The binder covered a patch on a helix-turn-helix transcriptional regulator from Leuconostoc suionicum, made up of short stretches of helix and the loops beside them. This surface offered hydrophobic side chains, exposed backbone where the helices ended, and charged residues of both signs. The binder was an antibody Fv, and its VH and VL chains are each numbered sequentially here. Computation, not experiment, supplied the structures and decided whether a substitution strengthened binding, weakened it or left it alone.

Target sequence: MEIRFPIQLKKLRTGLSMSQEDIAGKLYISRQAVSRWESGDATPDMSNLIKLAEIFDCSLDTLVLGTEPKQDNIDDKIDKWWVAIPLVAILGGTIPDIIQAFK

Starting design: VH: QVQLQQSGPRLVRPSQTLSLTCAISGDSVTSRNIKWSWIRQSPSRGLEWLGRTSYILDWTNDYAVSVKSRITVNPDTSRNQFTLQLNSVTPEDTALYYCARIPAYPRPDKDHYWGQGTLVTVSS VL: QSALTQPASVSGSPGQSITISCTGTSSNIGDFDLITWYQQHPDKAPKVLLYYVSQRQSGVSSRFSGSKSGNTASLTISGLQAEDQADYHCSSMADDEYFVFGGGTKLTVL

Predicted complex (target, then binder):
């Protein structure tokens, strides 16, 4: 697993059209500190990582590792879950229990 | 499904304010990290981004340098819409105007949605 | 002129593959993956084909693919069809806050 935080920080903030100064202002730190994070010359503490994740509305995995939200995992669970719902509607509404047994 | 429906006058006199509205269905204007954008198109300039409003932790606006002194983009949370106001228009502002929903990375819903377009003519 | 450079026109015959280029700088193409391709038929709004360089919008045919090398993004259309005749635009984030658009490319299907 490779740490991608410098690349991800730049990608996330430019995706929101935010400057380094904008990020620094929301964190109450200097623009220089943000610049050092993006160059890889420094790393944020955990408190600043959590605040960044809140600003970007993303997981720490996305912020630090570049992991995309796994639609396949959600789709796999949802596909199994939703496929069974029509049968439960016909059979009297017990499908959530049945689906849980097979997940 | 997200849909964007534009409304507003099609004829505006020079020096007046161009006002357009983009009504949103299938999403909320307050959804985090969506760039609610205005873009125009003319034969002489092609596609031109004008500005956007976004709800990040609060409302944040960005405007193109070419129109920054004359433009305002505002959300209207009560009507679930956003607006464009462009002041002091000239015939050079004659264009086809679009609103757009542009989600920011890393949202899982990455699809873009555009309004139907409104041809605005600036003429006496 | 446009911050991103596209050829003014390209042409191809049905069944062929064509590629449309979109060239910028490191600050809008090279260092970023926030690149979008649009198809626009006459008198219609632009339709998003691809975003994030190569991800297709829902409902877009797999005949449309995208890539990036250095400061150039590319849209490739395989199995060219008459309905592909349209204008094609690219866009990207500039490092300094803007969406920037290419000048557009007219595709003619022979």
């Amino acid at each position: 697993m490779e740490i991608r935080f410098p690349i991800q920080l730049k990608k996330l903030r430019t995706g929101l059209s935010m400057s380094q100064e904008d990020i620094a202002g929301k964190l109450y730190i200097s623009r220089q500190a943000v610049s050092r994070w993006e160059s890889g010359d420094a790393t944020p503490d955990m408190s600043n990582l959590i605040k960044l994740a809140e600003i970007f509305d993303c997981s720490l995995d996305t912020l630090v590792l570049g992991t995309e939200p796994k639609q396949d995992n959600i789709d796999d669970k949802i596909d199994k879950w939703w496929v069974a719902i029509p049968l439960v509607a016909i059979l009297g509404g017990t499908i959530p229990d049945i689906i849980q047994a097979f997940k | 499904q997200v849909q964007l429906q534009q409304s507003g006058p099609r004829l505006v006199r020079p020096s007046q304010t161009l006002s357009l509205t983009c009504a949103i269905s299938g999403d909320s204007v307050t959804s985090r990290n969506i760039k609610w954008s205005w873009i125009r198109q003319s034969p002489s300039r092609g596609l031109e981004w004008l500005g956007r409003t976004s709800y990040i932790l609060d409302w944040t606006n960005d405007y193109a340098v070419s129109v920054k002194s004359r433009i305002t983009v505002n959300p209207d949370t009560s009507r679930n819409q956003f607006t464009l106001q462009l002041n002091s228009v000239t015939p050079e502002d004659t264009a086809l105007y679009y609103c757009a929903r542009i989600p920011a990375y890393p949202r899982p819903d990455k699809d873009h949605y555009w309004g139907q377009g409104t041809l605005v003519t600036v003429s006496s | 002129q446009s911050a991103l450079t596209q050829p003014a026109s390209v042409s191809g015959s049905p069944g062929q593959s064509i590629t449309i280029s979109c060239t910028g700088t490191s600050s809008n193409i090279g260092d970023f993956d926030l690149i979008t391709w649009y198809q626009q038929h006459p008198d219609k709004a632009p339709k998003v084909l691809l975003y994030y360089v190569s991800q297709r919008q829902s409902g877009v045919s797999s005949r449309f693919s995208g890539s990036k090398s250095g400061n150039t993004a590319s849209l490739t259309i395989s199995g060219l069809q008459a309905e592909d005749q349209a204008d094609y635009h690219c866009s990207s984030m500039a490092d300094d806050e803007y969406f920037v658009f290419g000048g557009g490319t007219k595709l003619t299907v022979l």

In the starting model, VH R32 hydrogen-bonded to the backbone of target E54 and I55, while VH N33, K35 and R52 bonded to the backbone of target F56, G15 and L16, respectively. VH I56 and L57 lay against target I55, and CDR-H3 covered target L12 and L16. VL rested on target K10, T14 and S17. Each variant was made from, and compared with, the best design up to that point, called the working design.

The first design combined D to N at VH position 58 with D to G at VL position 95, and its predicted affinity was far lower. VH D58 had formed a salt bridge with target K26, whereas VL D95 had only grazed target K10 and T14. The variant could not be placed reliably on the target. A lost charge pair or a more flexible CDR-L3 might have been responsible, but the substitutions were not separated.

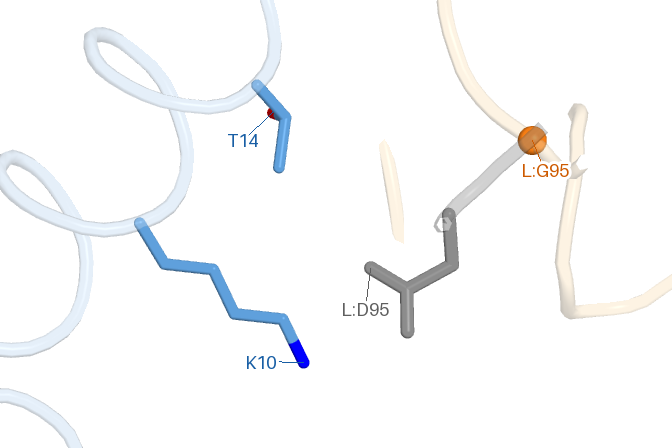
D to G at VL position 95, with the old side chain in gray, the new residue in orange, and target K10 and T14 in blue. Each close-up shows one of several predicted models, with close polar atoms joined by dashes; the text counts only contacts that most of the models share.

R to Y at VH position 107, together with E to K at VL position 97, scored above the starting design. The arginine in CDR-H3 had no lasting contact, but the tyrosine packed against target F56 and hydrogen-bonded to its backbone. In CDR-L3, a glutamate that had merely brushed target S17 gave way to a lysine paired with target D22, a good match of charges. The pose also shifted, so neither substitution could take sole credit. Both were carried into the working design.

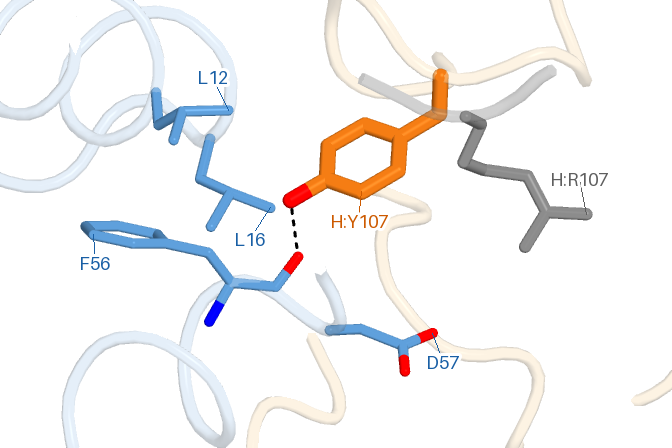
R to Y at VH position 107, with target L12, L16, F56 and D57.

With D to G at VL position 31, predicted affinity was essentially unchanged. Both residues made only glancing contact with target K10, which suggested that this CDR-L1 side chain contributed little in that pose. The aspartate stayed.

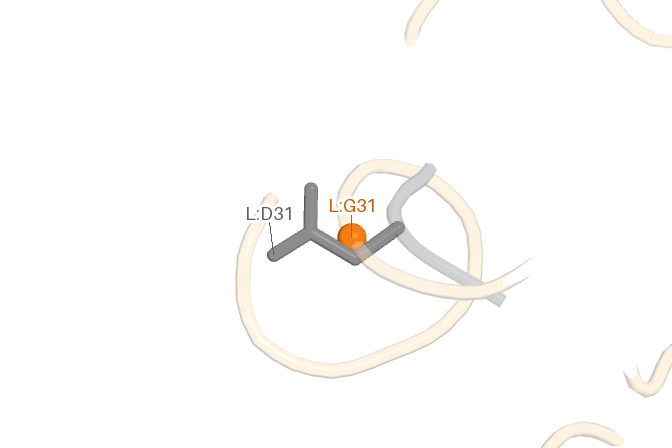
D to G at VL position 31, with no target residue near enough to be drawn.

The next design carried I to M at VH position 56 and F to N at VL position 99, and predicted affinity decreased sharply. The isoleucine had packed against target M18, K26 and I55; methionine kept M18 but traded the others for target L16. VL F99 had only skimmed target S17, and asparagine made no stable contact. The branched isoleucine may have fitted better, or the phenylalanine may have supported the antibody's own structure.

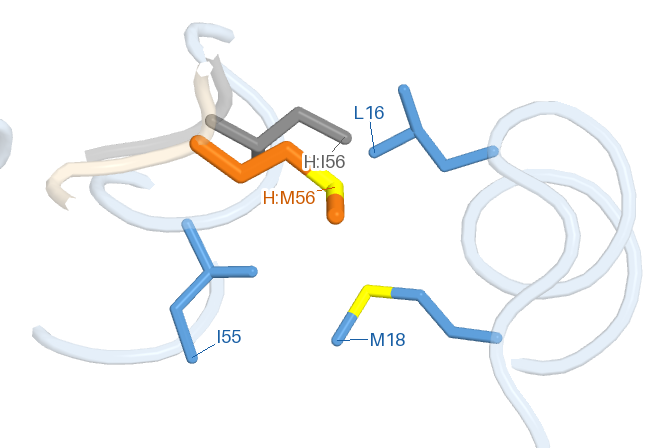
I to M at VH position 56, with target L16, M18 and I55 and the old binder laid onto the new pose.

R to Y at VH position 32 was predicted to diminish binding greatly. In this CDR-H1 position, tyrosine still hydrogen-bonded to the backbone of target E54 and I55 and still lay against target D57, so the local contacts did not readily explain the loss. Elsewhere, VH K35 lost its bond to target G15 and VH I56 left target I55. Arginine's positive charge plausibly suited the carbonyls at this helix end better than a neutral ring did.

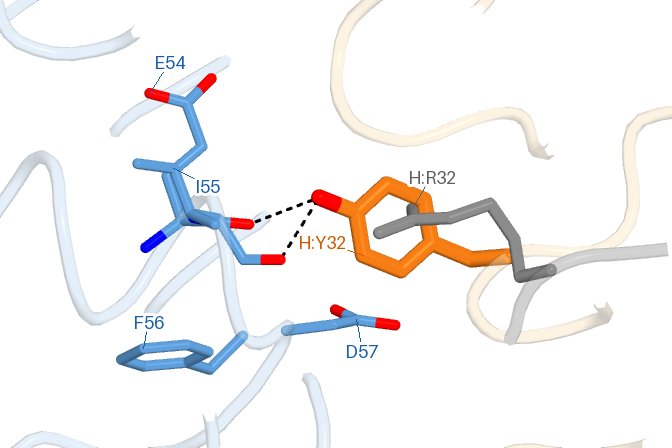
R to Y at VH position 32, beside target E54, I55, F56 and D57.

A design with K to H at VH position 35 scored below the working design. Lysine had hydrogen-bonded to both target S17 and the backbone of target G15, and histidine retained only the latter. VH I56 also lost contact with target M18 and K26. The shorter, stiffer side chain seemed less able to span this turn of the target.

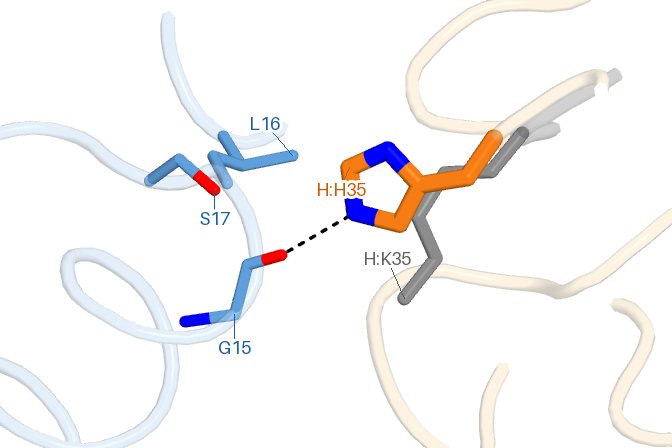
K to H at VH position 35, with target G15, L16 and S17 and the old binder laid onto the new pose.

When P to E at VH position 108 accompanied K to E at VL position 97, predicted affinity was much lower. No dependable pose emerged. The proline had made no consistent target contact, though it may have shaped CDR-H3. The VL substitution replaced the salt-bridge partner of target D22 with a like charge, a plausible cost that this pairing could not isolate.

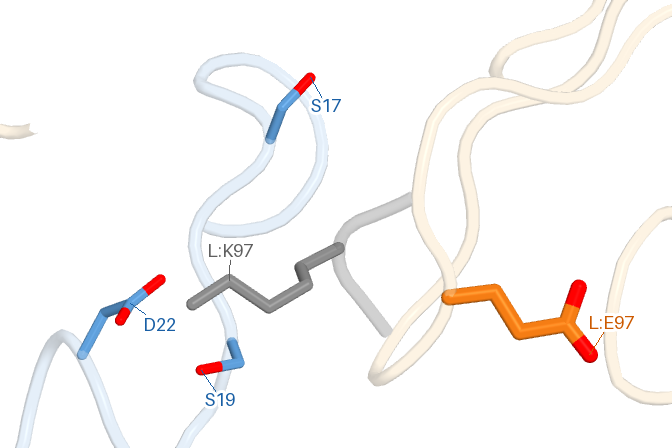
K to E at VL position 97, with target S17, S19 and D22 and the variant laid onto the earlier design's pose.

R to S at VH position 32 decreased predicted affinity steeply. Serine hydrogen-bonded to target D57, but the bonds to the backbone of target E54 and I55 were gone. It was probably too short to cap the helix as arginine had.

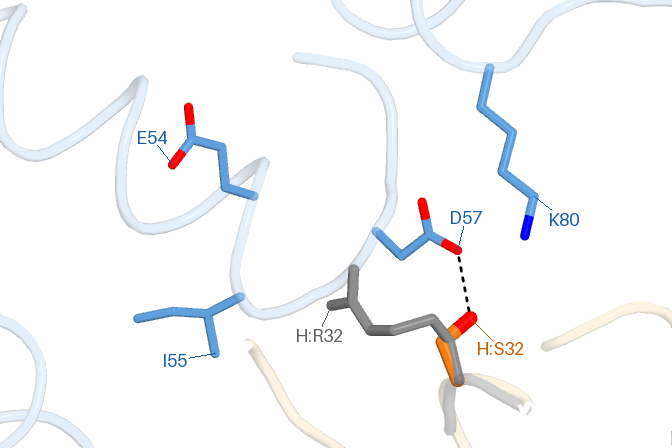
R to S at VH position 32, with target E54, I55, D57 and K80.

P to M at VH position 106 and M to Y at VL position 93 together scored far below the working design. The proline had packed against target K11 and L12, and methionine kept only L12. In VL, tyrosine gained a bond to the backbone of target S17 but gave up packing on target T14. The binder shifted, and VH K35 exchanged its bonds to target G15 and S17 for one to target L16. Either a loosened CDR-H3 or the bulky ring could have driven the rearrangement.

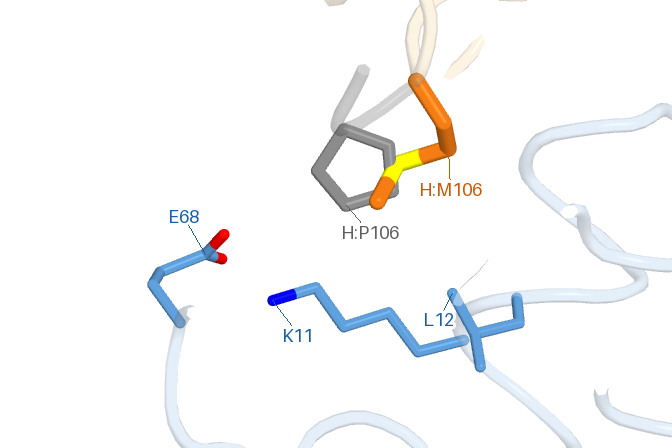
P to M at VH position 106, near target K11, L12 and E68.

M to L at VL position 93, made alone, was predicted to boost binding. Leucine packed against target T14 and S17 just as methionine had, and hydrogen bonds from VH T60 to target K26 and from VL D96 to target S19 disappeared. The contacts therefore did not account for the gain, although a less flexible side chain may have filled the same space at a smaller entropic cost. Leucine entered the working design.

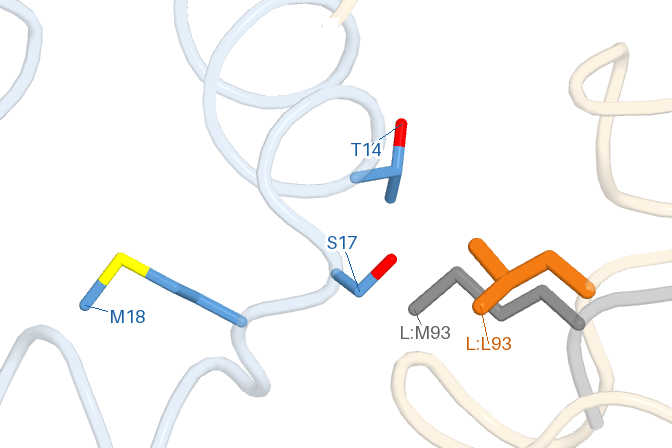
M to L at VL position 93, with target T14, S17 and M18.

L to F at VH position 57 left predicted affinity about where it was. The ring lay against target E54 and I55, as leucine had, so this CDR-H2 site appeared to accept extra bulk without rewarding it. Elsewhere, VH D58 gained a salt bridge with target K26 while some CDR-H3 contacts lapsed. Leucine was retained.

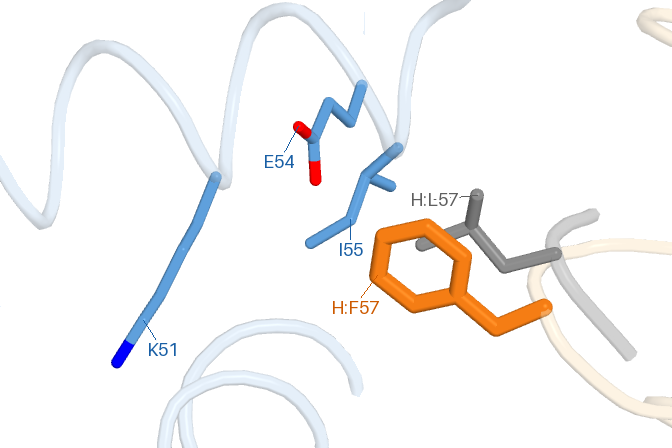
L to F at VH position 57, alongside target K51, E54 and I55.

For N to Y at VH position 33 combined with Y to P at VH position 105, predicted affinity was far lower. The new tyrosine kept asparagine's packing on target L16 and also reached target D57 and the backbone of target I55, to which VH R32 lost its bond. Proline, which has no amide hydrogen, rested on target G15 without the former backbone-to-backbone hydrogen bond. Competition with VH R32 and the altered CDR-H3 backbone were both possible causes.

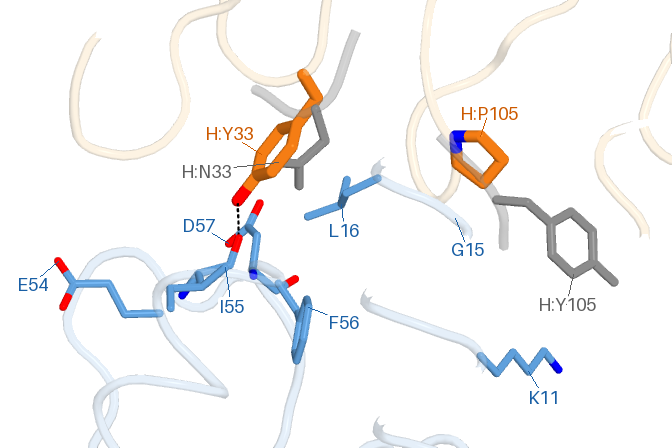
N to Y at VH position 33 and Y to P at VH position 105, with target residues including G15, L16, I55 and D57.

With L to I at VL position 34, predicted affinity increased. Leucine had lightly touched target T14, G15 and S17, and isoleucine only brushed T14 and G15, so the effect was probably indirect. CDR-H3 resettled: VH Y105 exchanged its backbone bond with target G15 for a bond to the backbone of target L12 and packed against both residues. Meanwhile VH P106 left target L12, and VH Y107 lost its bond to target F56. This variant became the working design.

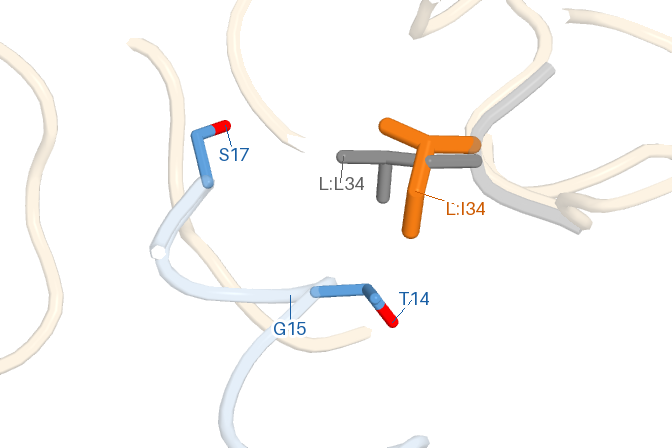
L to I at VL position 34, near target T14, G15 and S17.

Y to P at VH position 105, now on its own, scored below the working design. Proline stayed against target G15 but lost the tyrosine's packing and hydrogen bond at target L12. New contacts from VH P106 to target L12 and from VL Y52 to target K11 apparently did not make up the difference.

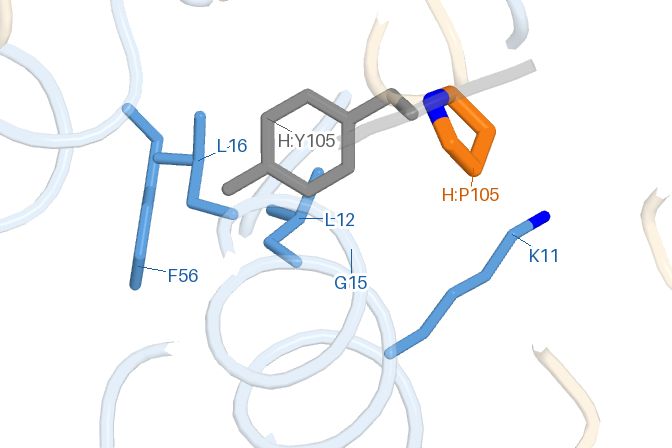
Y to P at VH position 105, with target K11, L12, G15, L16 and F56.

Pairing N to V at VH position 33 with D to Q at VL position 96 was predicted to diminish binding. Valine preserved the packing on target L16 but not the hydrogen bond to the backbone of target F56. Glutamine stayed against target S19 and reached the backbone of target Q20, yet reduced the salt bridge with target R13 to a hydrogen bond. The missing charge may have mattered, though neither substitution was examined alone.

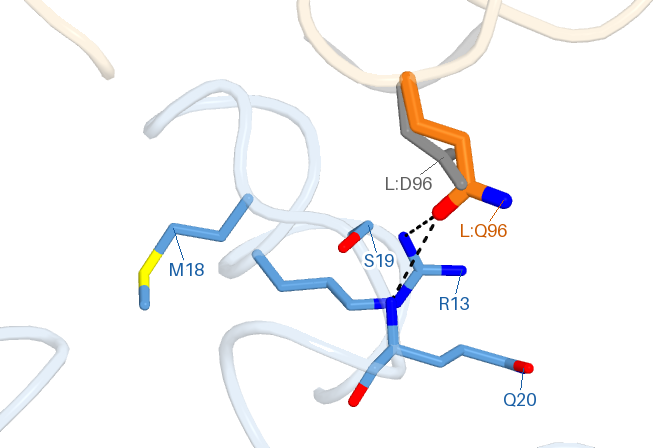
D to Q at VL position 96, with target R13, M18, S19 and Q20 and the old binder laid onto the new pose.

After R to K at VH position 32, predicted affinity was much lower. Lysine formed a salt bridge with target D57 in place of the bonds to the backbone of target E54 and I55, and VH N33 and Y105 lost their bonds to the target backbone as well. Since tyrosine had kept the bonds without the charge, and lysine the charge without the bonds, the site seemed to need the guanidinium group, which provides both.

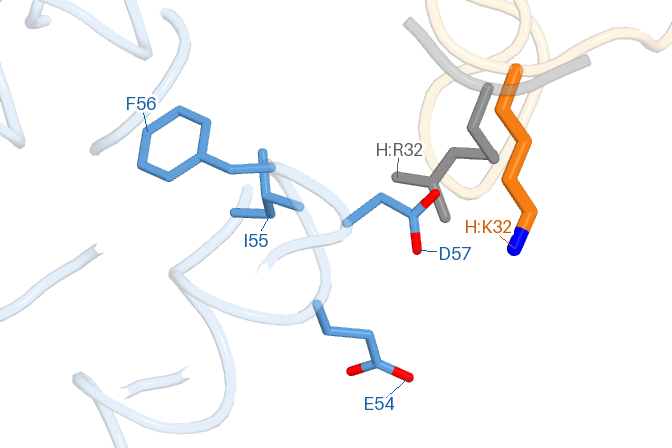
R to K at VH position 32, beside target E54, I55, F56 and D57.

A design with N to S at VH position 33 and L to Q at VH position 57 scored about level with the working design and was not carried forward. Serine only grazed target L16 and F56, while glutamine kept contact with target I55 but not E54. New contacts with target L16 from VH R52 and Y105 may have compensated. The bond from VH N33 to target F56 thus appeared dispensable, at least in this combination.

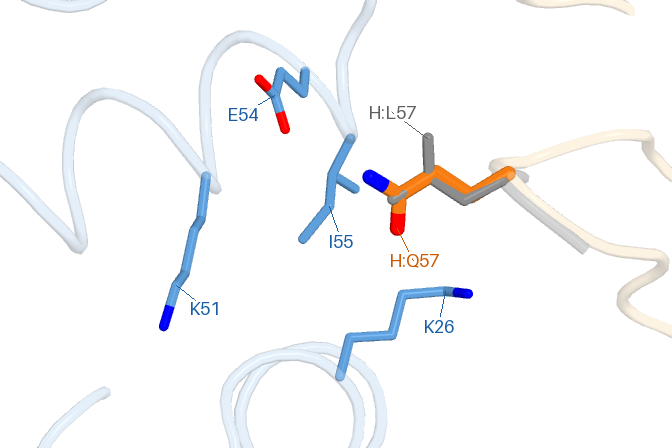
L to Q at VH position 57, with target K26, K51, E54 and I55.

R to H at VH position 32, joined by Y to R at VH position 105, decreased predicted affinity greatly. Histidine touched target D57 but made no bonds to the helix end. The new arginine bonded to the backbone of target D57, leaving the tyrosine's site on target L12 and G15. The result agreed with the other replacements of VH R32, although both substitutions could have contributed.

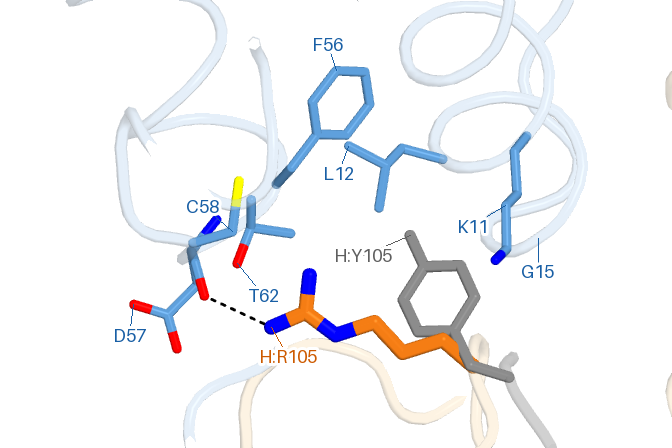
Y to R at VH position 105, with target residues including L12, G15, F56 and D57.

The best design overall carried R to Y at VH position 107, together with L to I at position 34, M to L at position 93 and E to K at position 97 of VL. Its predicted affinity was far higher than that of the starting design, and its interface was modelled with confidence.

Final design: VH: QVQLQQSGPRLVRPSQTLSLTCAISGDSVTSRNIKWSWIRQSPSRGLEWLGRTSYILDWTNDYAVSVKSRITVNPDTSRNQFTLQLNSVTPEDTALYYCARIPAYPYPDKDHYWGQGTLVTVSS VL: QSALTQPASVSGSPGQSITISCTGTSSNIGDFDIITWYQQHPDKAPKVLLYYVSQRQSGVSSRFSGSKSGNTASLTISGLQAEDQADYHCSSLADDKYFVFGGGTKLTVL

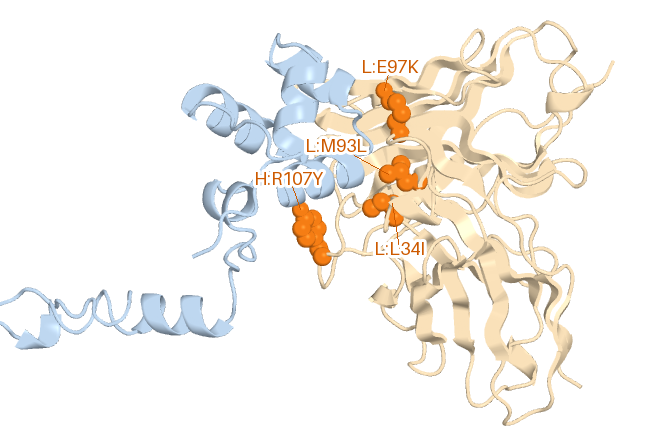
The whole final complex, with the target in pale blue, the binder in pale orange and the side chains that differ from the start as orange spheres.

Taken together, the predictions favored long, positively charged hydrogen-bond donors facing the target's exposed backbone. The clearest case was arginine at VH position 32, against target E54 and I55, followed by lysine at VH position 35, against target G15 and S17. They also favored tyrosine at VH position 105 over target L12, leucine at VL position 93 on target T14 and S17, and isoleucine nearby at VL position 34. Support came only from paired substitutions for a branched hydrophobic residue at VH position 56, lysine at VL position 97 opposite target D22, and aspartate at VL position 96 opposite target R13. The same held for tyrosine at VH position 107, whose contacts did not persist in the final model.

VL position 31 and VH position 57 tolerated the changes tried, and VH position 33 accepted serine in one combination. The predictions weighed against replacing VH R32, even with lysine, against histidine at VH position 35 and against proline at VH position 105. With less certainty, they also discouraged aromatic bulk at VH position 33 or VL position 93 and the removal of charges that complemented the target.